The target is a glyoxalase from Actinomycetota, possibly one domain of it: MPQITQLGRVMVPVRDQDEAIAFYTEKLGFSLAADVPFGEGERWVEVAPPGGGAAFALVPPRGDYQPGRMTGIALDSTDPRADHAELKQHGVDVDDELMGGDGTVPLMFFLRDHDANQLMLVQAQS

The starting binder is a 78-residue minibinder: SSIRQRIRNAFQREMTVTYFLLEMEQDRLFDEIDNPPDGLSEEEKAARKAEVKGIMKEKREFYGAKAREELEAALAAQ

Folding the sequences together gives this model.
């Protein structure tokens, strides 16, 4: 039996780690979980959502690993409508309108971070 | 009751994936519109992207309606 314990990190490519820290902590309410020296002058940076789960490792781009794509990450929220309004007010790139919310399709929208990485925000299930 | 909620949750998970995949398709089509960078004017790019968004809206409405019908049938079978 494998000894996997949890999903520890998901990599997110970012051009500037300081700008990414500011975006995720100031706009999305994540916390800075790690910012430590890494190799020759590089940094290992993690930000974590307030409810726990996997951290985002904010990794500089390399080769074909570039920002600006769908990440495959879905963030759960208890109130996507309130989140949409707040994020839009603070200048975050969010969809113009929310989608779903009819009981069959969960209330949701897509957002983009400062480097155009795309995330899904979805009504948390009961 | 809880069985009905589990059925609703299963449909919600399927629709989350469906909407994610439609968004990926939209992004791929936007990439085709944007490349080569000098192939279309910015006005033409915007017009074609708006058309793509309209198509995606129609697809979301189609799959949403279909899922609603299937959910109602699944709940009626309880």
């Amino acid at each position: 039996m494998p000894q996997i314990t949890q999903l520890g990190r998901v990599m997110v490519p970012v051009r500037d780690q300081d700008e990414a820290i500011a975006f995720y902590t100031e706009k999305l309410g994540f916390s800075l979980a790690a910012d430590v020296p890494f190799g020759e002058g590089e940094r290992w940076v993690e930000v974590a959502p307030p409810g726990g789960g996997a951290a985002f490792a904010l990794v500089p781009p390399r080769g074909d690993y570039q920002p600006g794509r769908m990440t495959g990450i879905a963030l759960d929220s208890t109130d996507p409508r309130a989140d949409h309004a707040e994020l839009k007010q603070h200048g975050v790139d969010v969809d113009d309108e929310l989608m779903g919310g009819d009981g069959t399709v969960p209330l949701m929208f897509f957002l983009r971070d400062h480097d155009a990485n795309q995330l899904m925000l979805v009504q948390a299930q009961s | 009751s809880s069985i009905r909620q589990r059925i609703r949750n299963a449909f919600q998970r399927e629709m989350t994936v469906t909407y994610f995949l439609l968004e990926m398709e939209q992004d791929r089509l936007f990439d085709e519109i944007d490349n080569p960078p000098d192939g279309l004017s910015e006005e033409e790019k915007a017009a074609r992207k708006a058309e793509v968004k309209g198509i995606m809206k129609e697809k979301r409405e189609f799959y949403g309606a279909k899922a609603r019908e299937e959910l109602e049938a699944a709940l009626a079978a309880q």

The target's site combines strand residues, including Met108, Phe110, Arg112, Gln118 and Met120, with loops bearing Met70, Asp95, Met99, Asp102, Thr104, Val105 and Gln125. The binder meets it with two helices. All structures and binding changes here are computed, not measured. Each variant mutates the parent, the best binder so far.

## Ala67Gly

Ala67, on the binder's second helix, only grazes target Thr104. What does Ala67Gly do?

It is predicted to be neutral. Glycine still grazes Thr104, and binder Met15 now packs there too. The lost methyl group apparently contributes little.

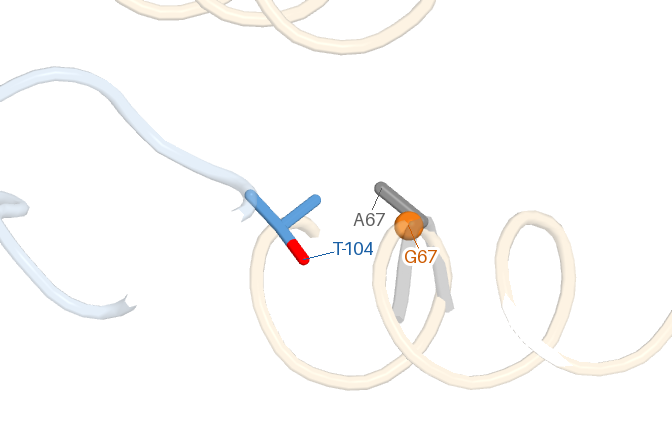
Ala67Gly beside Thr104, with the old side chain gray, the new one orange and target residues blue. In every panel, a dashed line is a polar contact in that particular model; the text follows the consensus of the predictions, so the two can differ.

## Glu23Asp/Asp27Asn

On the first helix, Glu23 packs against target Met70 and Phe110, hydrogen-bonds to Gln118 and lies near the like-charged Asp95. Asp27 brushes Met70 and Gln118. How does Glu23Asp/Asp27Asn fare?

Predicted binding is essentially unchanged. Asp23 keeps Phe110 and Gln118 but leaves Met70 and Asp95, perhaps trading packing for less repulsion. Asn27 remains marginal.

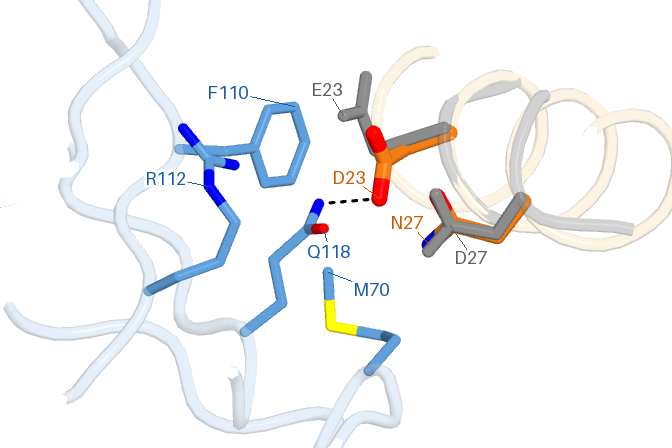
Glu23Asp/Asp27Asn with target Met70, Phe110 and Gln118.

## Tyr19Asp/Leu71Lys

Binder Tyr19 rests on target Met99, Val105 and Met108, and Leu71 on Thr104. What follows from Tyr19Asp/Leu71Lys?

The pair is predicted to be strongly deleterious, and no reliable pose emerges. Both mutations put charges where side chains packed, so either could be responsible.

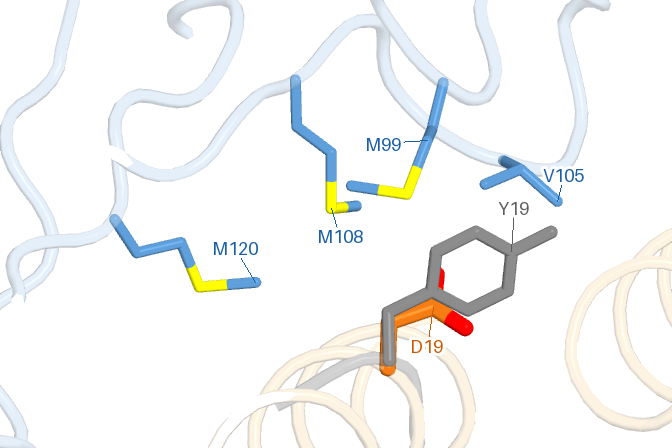
Tyr19Asp laid onto the parent's pose, near target Met99, Val105 and Met108.

## Thr16Ser/Ala67His

Binder Thr16 packs against target Met120, while Ala67 skims Thr104. Is Thr16Ser/Ala67His tolerated?

It is predicted to impair binding severely, leaving the pose uncertain. Serine lacks a methyl group that may serve Met120, and histidine may crowd the target loop; the effects cannot be separated.

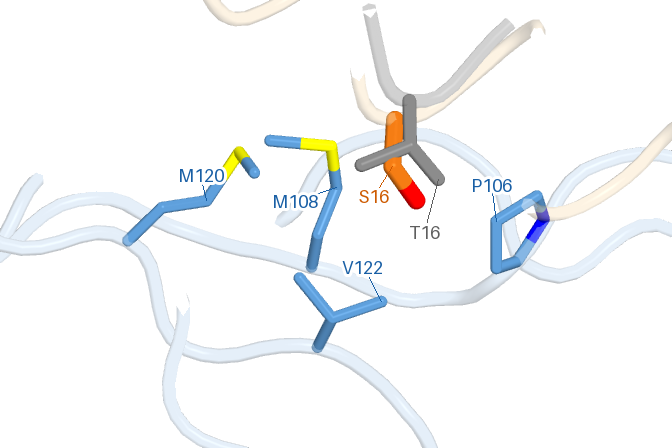
Thr16Ser near target Met108, Met120 and Val122.

## Glu23Pro/Met24Gln

Binder Glu23 contacts target Met70, Phe110 and Gln118, and Met24 also leans on Met70. What happens with Glu23Pro/Met24Gln?

A large impairment of binding is predicted, with no dependable pose. Proline probably distorts the helix, and glutamine offers Met70 a more polar partner.

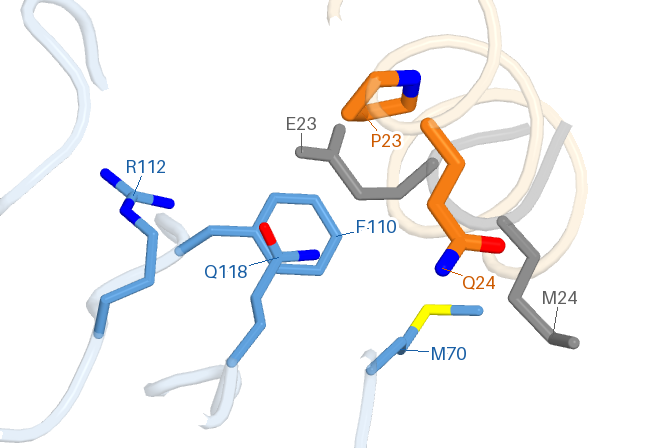
Glu23Pro/Met24Gln with target Met70, Phe110 and Gln118.

## Arg68Lys

Binder Arg68 forms a salt bridge with target Asp102. How does Arg68Lys compare?

The swap is predicted to be neutral. Lysine loses the bridge and merely brushes Thr104, suggesting that this ion pair adds little.

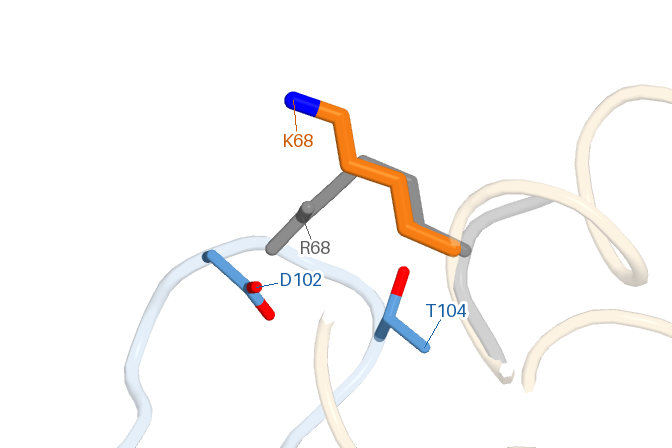
Arg68Lys near target Asp102 and Thr104.

## Tyr19Trp/Glu23Ile

Binder Tyr19 covers target Met99, Val105 and Met108, while Glu23 reaches Met70, Phe110 and Gln118. What comes of Tyr19Trp/Glu23Ile?

This variant is predicted to be highly deleterious and cannot be placed confidently. Tryptophan may be too bulky, or isoleucine's inability to hydrogen-bond to Gln118 may matter.

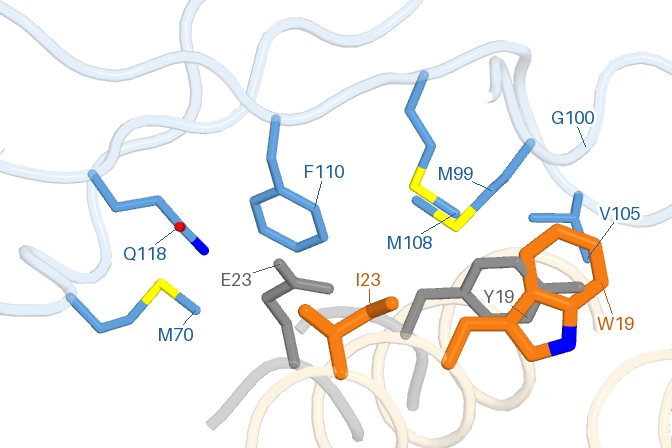
Tyr19Trp/Glu23Ile with target Met99, Val105, Phe110 and Gln118.

## Arg60Phe

On the second helix, Arg60 lies against target Met99. What is the effect of Arg60Phe?

It is predicted to impair binding, and the pose becomes unreliable. A rigid ring may not fit where arginine's flexible chain does.

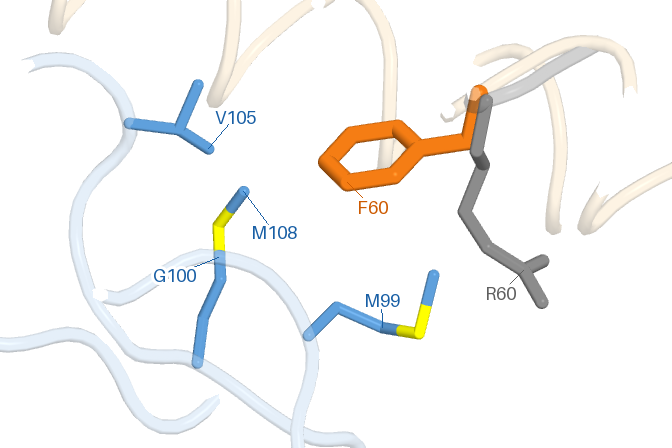
Arg60Phe near target Met99 and Val105.

## Tyr19Arg

Binder Tyr19 sits on target Met99, Val105 and Met108. Can Tyr19Arg serve instead?

The mutation is predicted to impair binding greatly, with no trustworthy pose. This hydrophobic patch probably suits a ring far better than a charged group.

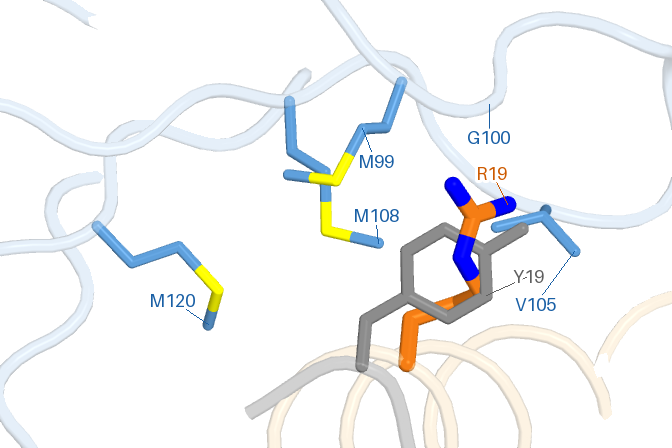
Tyr19Arg near target Met99, Val105 and Met108.

## Asp27Asn

Binder Asp27 makes only glancing contact with target Met70 and Gln118. What does Asp27Asn do alone?

It is predicted to improve binding greatly, and this variant becomes the parent. Asn27 hydrogen-bonds to Gln118, and shedding a negative charge near binder Glu23 may also help. The accompanying Glu23Asp apparently masked this benefit earlier.

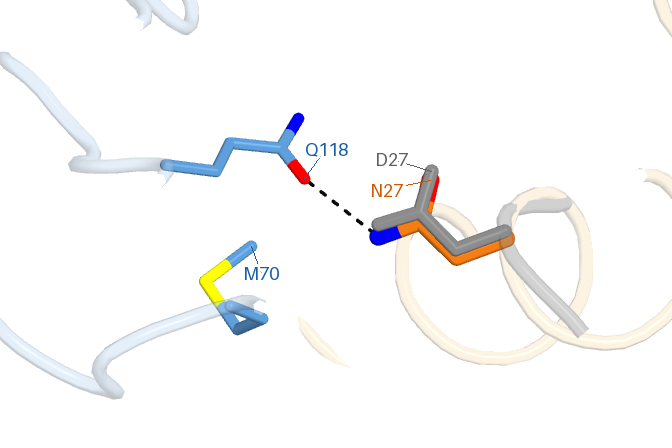
Asp27Asn beside target Met70 and Gln118.

## Glu23Arg/Arg28Glu

Binder Glu23 touches target Met70, Phe110 and Gln118, close to Asp95; Arg28 has no steady target contact. How does Glu23Arg/Arg28Glu fare?

The pair is predicted to be beneficial, and both mutations join Asn27 in the new parent. Arg23 keeps glutamate's contacts, adds packing on Gln118 and forms a salt bridge with Asp95, although it nears the target's positive Arg112. Turning repulsion into attraction is the likely reason, but Glu28, still without steady contact, could contribute indirectly.

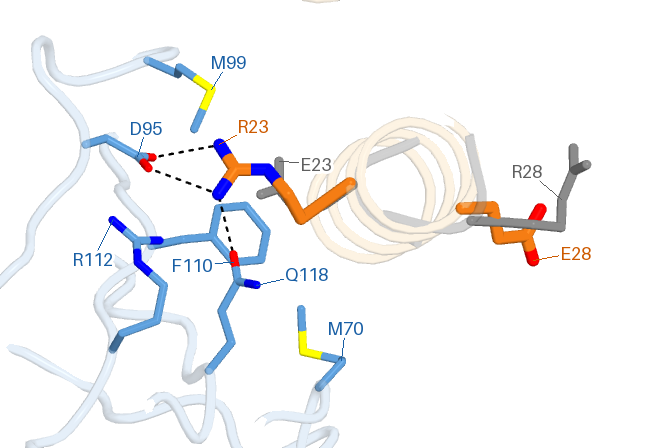
Glu23Arg/Arg28Glu with target Asp95, Phe110, Arg112 and Gln118.

## Arg23Asn/Met24Val

Binder Arg23 now engages target Met70, Asp95, Phe110 and Gln118, and Met24 packs on Met70. What about Arg23Asn/Met24Val?

This variant is predicted to impair binding. Asn23 retains Phe110 and the Gln118 hydrogen bond but loses Asp95 and Met70, and Val24 hardly reaches Met70. Both may be too short.

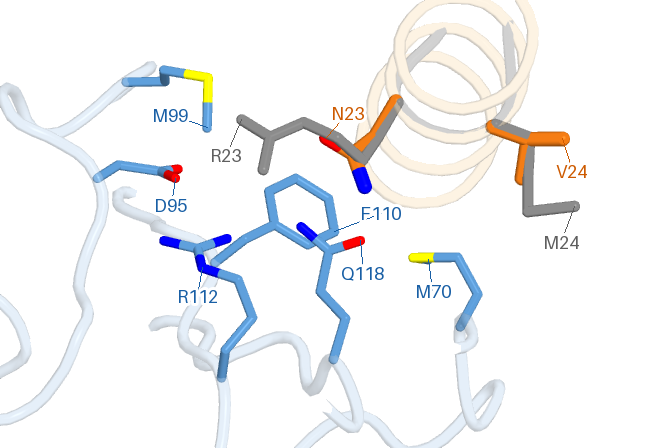
Arg23Asn/Met24Val with target Met70, Asp95, Phe110 and Gln118.

## Gln5Leu/Tyr19Met

Binder Gln5 has no lasting target contact, whereas Tyr19 spans target Met99, Val105 and Met108. What does Gln5Leu/Tyr19Met bring?

It is predicted to be deleterious. Met19 holds Val105 and Met108 but loses Met99, while binder Gln12 gains packing on target Gly103 and Thr104. Leu5 makes no steady contact, so the missing ring is the likelier cause.

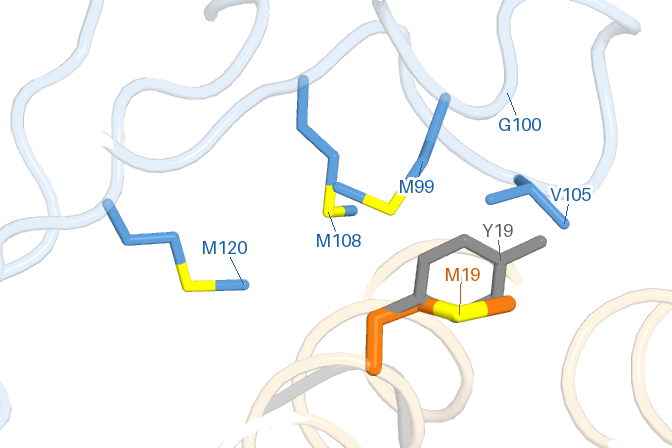
Tyr19Met near target Met99, Val105 and Met108.

## Arg8Asp/Arg23Val

Binder Arg8 lacks a steady target partner; Arg23 bridges to target Asp95 and contacts Met70, Phe110 and Gln118. How does Arg8Asp/Arg23Val compare?

A severe impairment of binding is predicted, without a credible pose. Valine can form neither the salt bridge nor the hydrogen bond, a plausible cause, though Asp8 may share responsibility.

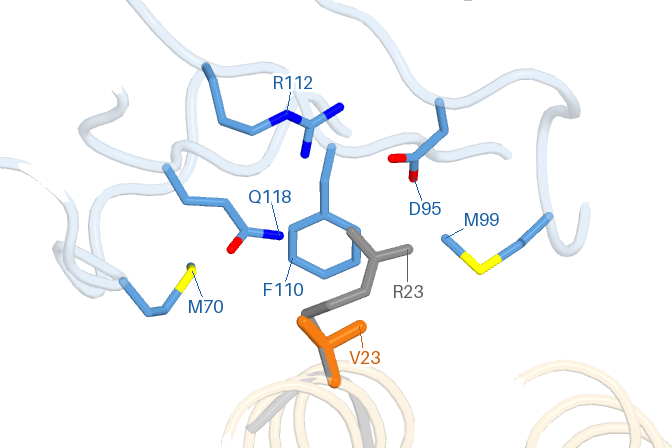
Arg23Val near target Asp95, Phe110 and Gln118.

## Tyr63His

Tyr63, on the binder's second helix, makes no consistent target contact. Does Tyr63His matter?

The change is predicted to be neutral. Histidine also stays clear of the target, which probably explains the tolerance.

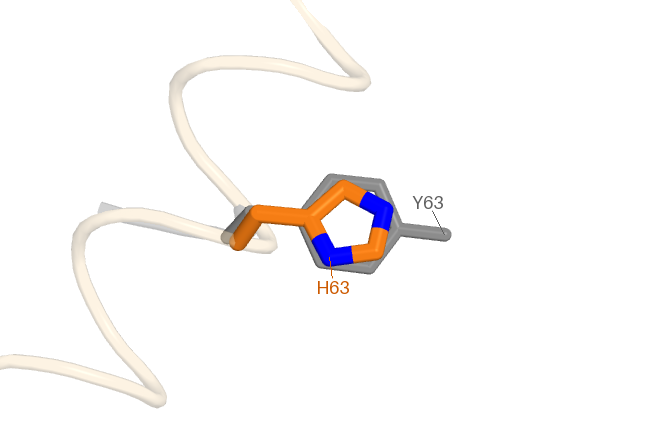
Tyr63His, with no target residue close enough to draw.

## Arg23Asn

Binder Arg23 pairs with target Asp95 and lies against Met70, Phe110 and Gln118. What does Arg23Asn do by itself?

It is predicted to impair binding. Asparagine keeps Phe110 and the Gln118 hydrogen bond, but loses the salt bridge and the other packing. With nothing else changed, this points to arginine's reach and charge.

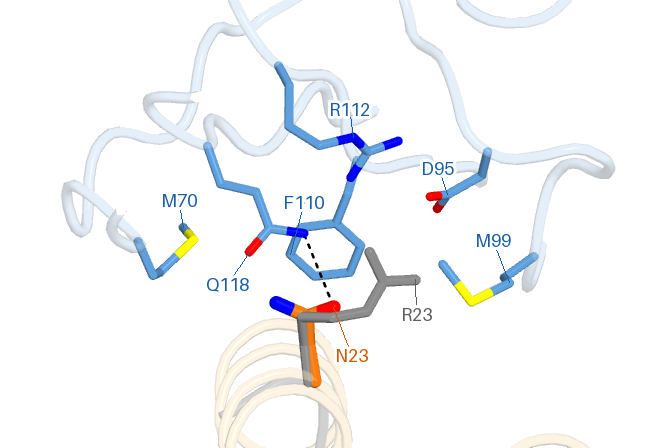
Arg23Asn with target Met70, Asp95, Phe110 and Gln118.

## Arg13Met

Binder Arg13 hydrogen-bonds to target Gln125 in the starting design but only grazes it in the parent. What follows from Arg13Met?

The mutation is predicted to be deleterious, even though methionine packs against Gln125. The contacts do not explain this result.

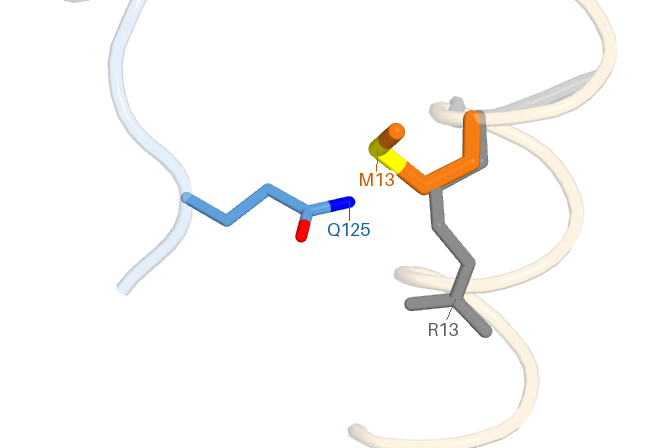
Arg13Met beside target Gln125.

## Arg23Trp/Arg68Lys

Binder Arg23 bonds with target Asp95 and Gln118 while packing on Met70 and Phe110; Arg68 pairs with Asp102. How does Arg23Trp/Arg68Lys fare?

It is predicted to impair binding sharply. Trp23 extends its packing to target Leu119 and Met120 but loses the salt bridge and hydrogen bond, and Lys68 gives up Asp102. Elsewhere, binder Thr16, Asn27 and Arg60 gain contacts with target Val122, Met70 and Glu97, respectively. Since Arg68Lys alone is neutral in an earlier parent, tryptophan is the likelier cause: extra packing seems not to replace the polar bonds.

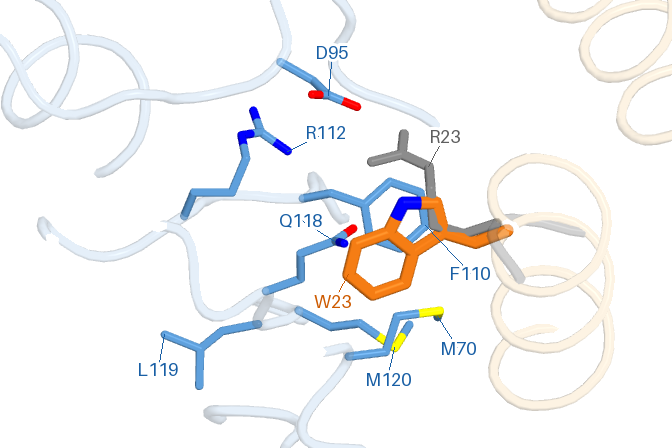
Arg23Trp with target Asp95, Phe110, Gln118, Leu119 and Met120.

## What this target wants

The best design carries Glu23Arg/Asp27Asn/Arg28Glu and is predicted to bind far better than the start: SSIRQRIRNAFQREMTVTYFLLRMEQNELFDEIDNPPDGLSEEEKAARKAEVKGIMKEKREFYGAKAREELEAALAAQ

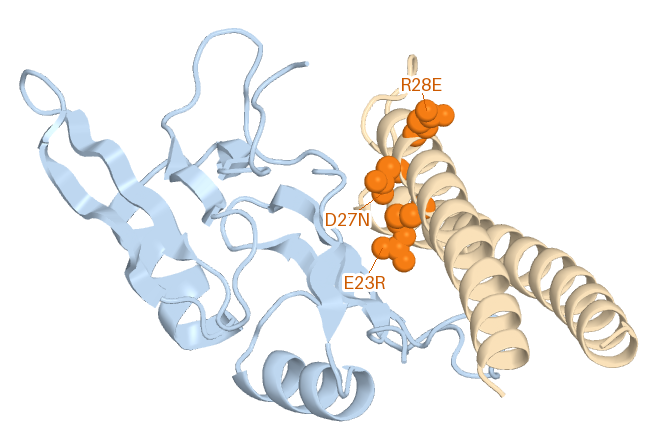
The final complex, with the target pale blue, the binder pale orange and the changed side chains as orange spheres.

The predictions favor a first helix that covers the target's hydrophobic residues: Tyr19 on Met99, Val105 and Met108; Phe20 on Met70, Gly72 and Met120; and Met15, Thr16 and Met24 alongside. Binder Asn9 and Gln12 add hydrogen bonds to target Gln125 and Gly103, while Arg60 and Leu71 pack from the second helix. Several of these positions are never varied alone, so their individual importance is uncertain.

At binder position 23, the predictions favor long, positive arginine, which reaches both Asp95 and Gln118 on the target. At 27 they favor neutral asparagine over aspartate, although its hydrogen bond is not a steady feature of the final interface. They also favor keeping Arg13 and Arg60, while tolerating Gly67, His63 or Lys68. They weigh against charge at 19, a ring at 60, and proline or purely hydrophobic side chains at 23, though that last evidence comes from paired mutations.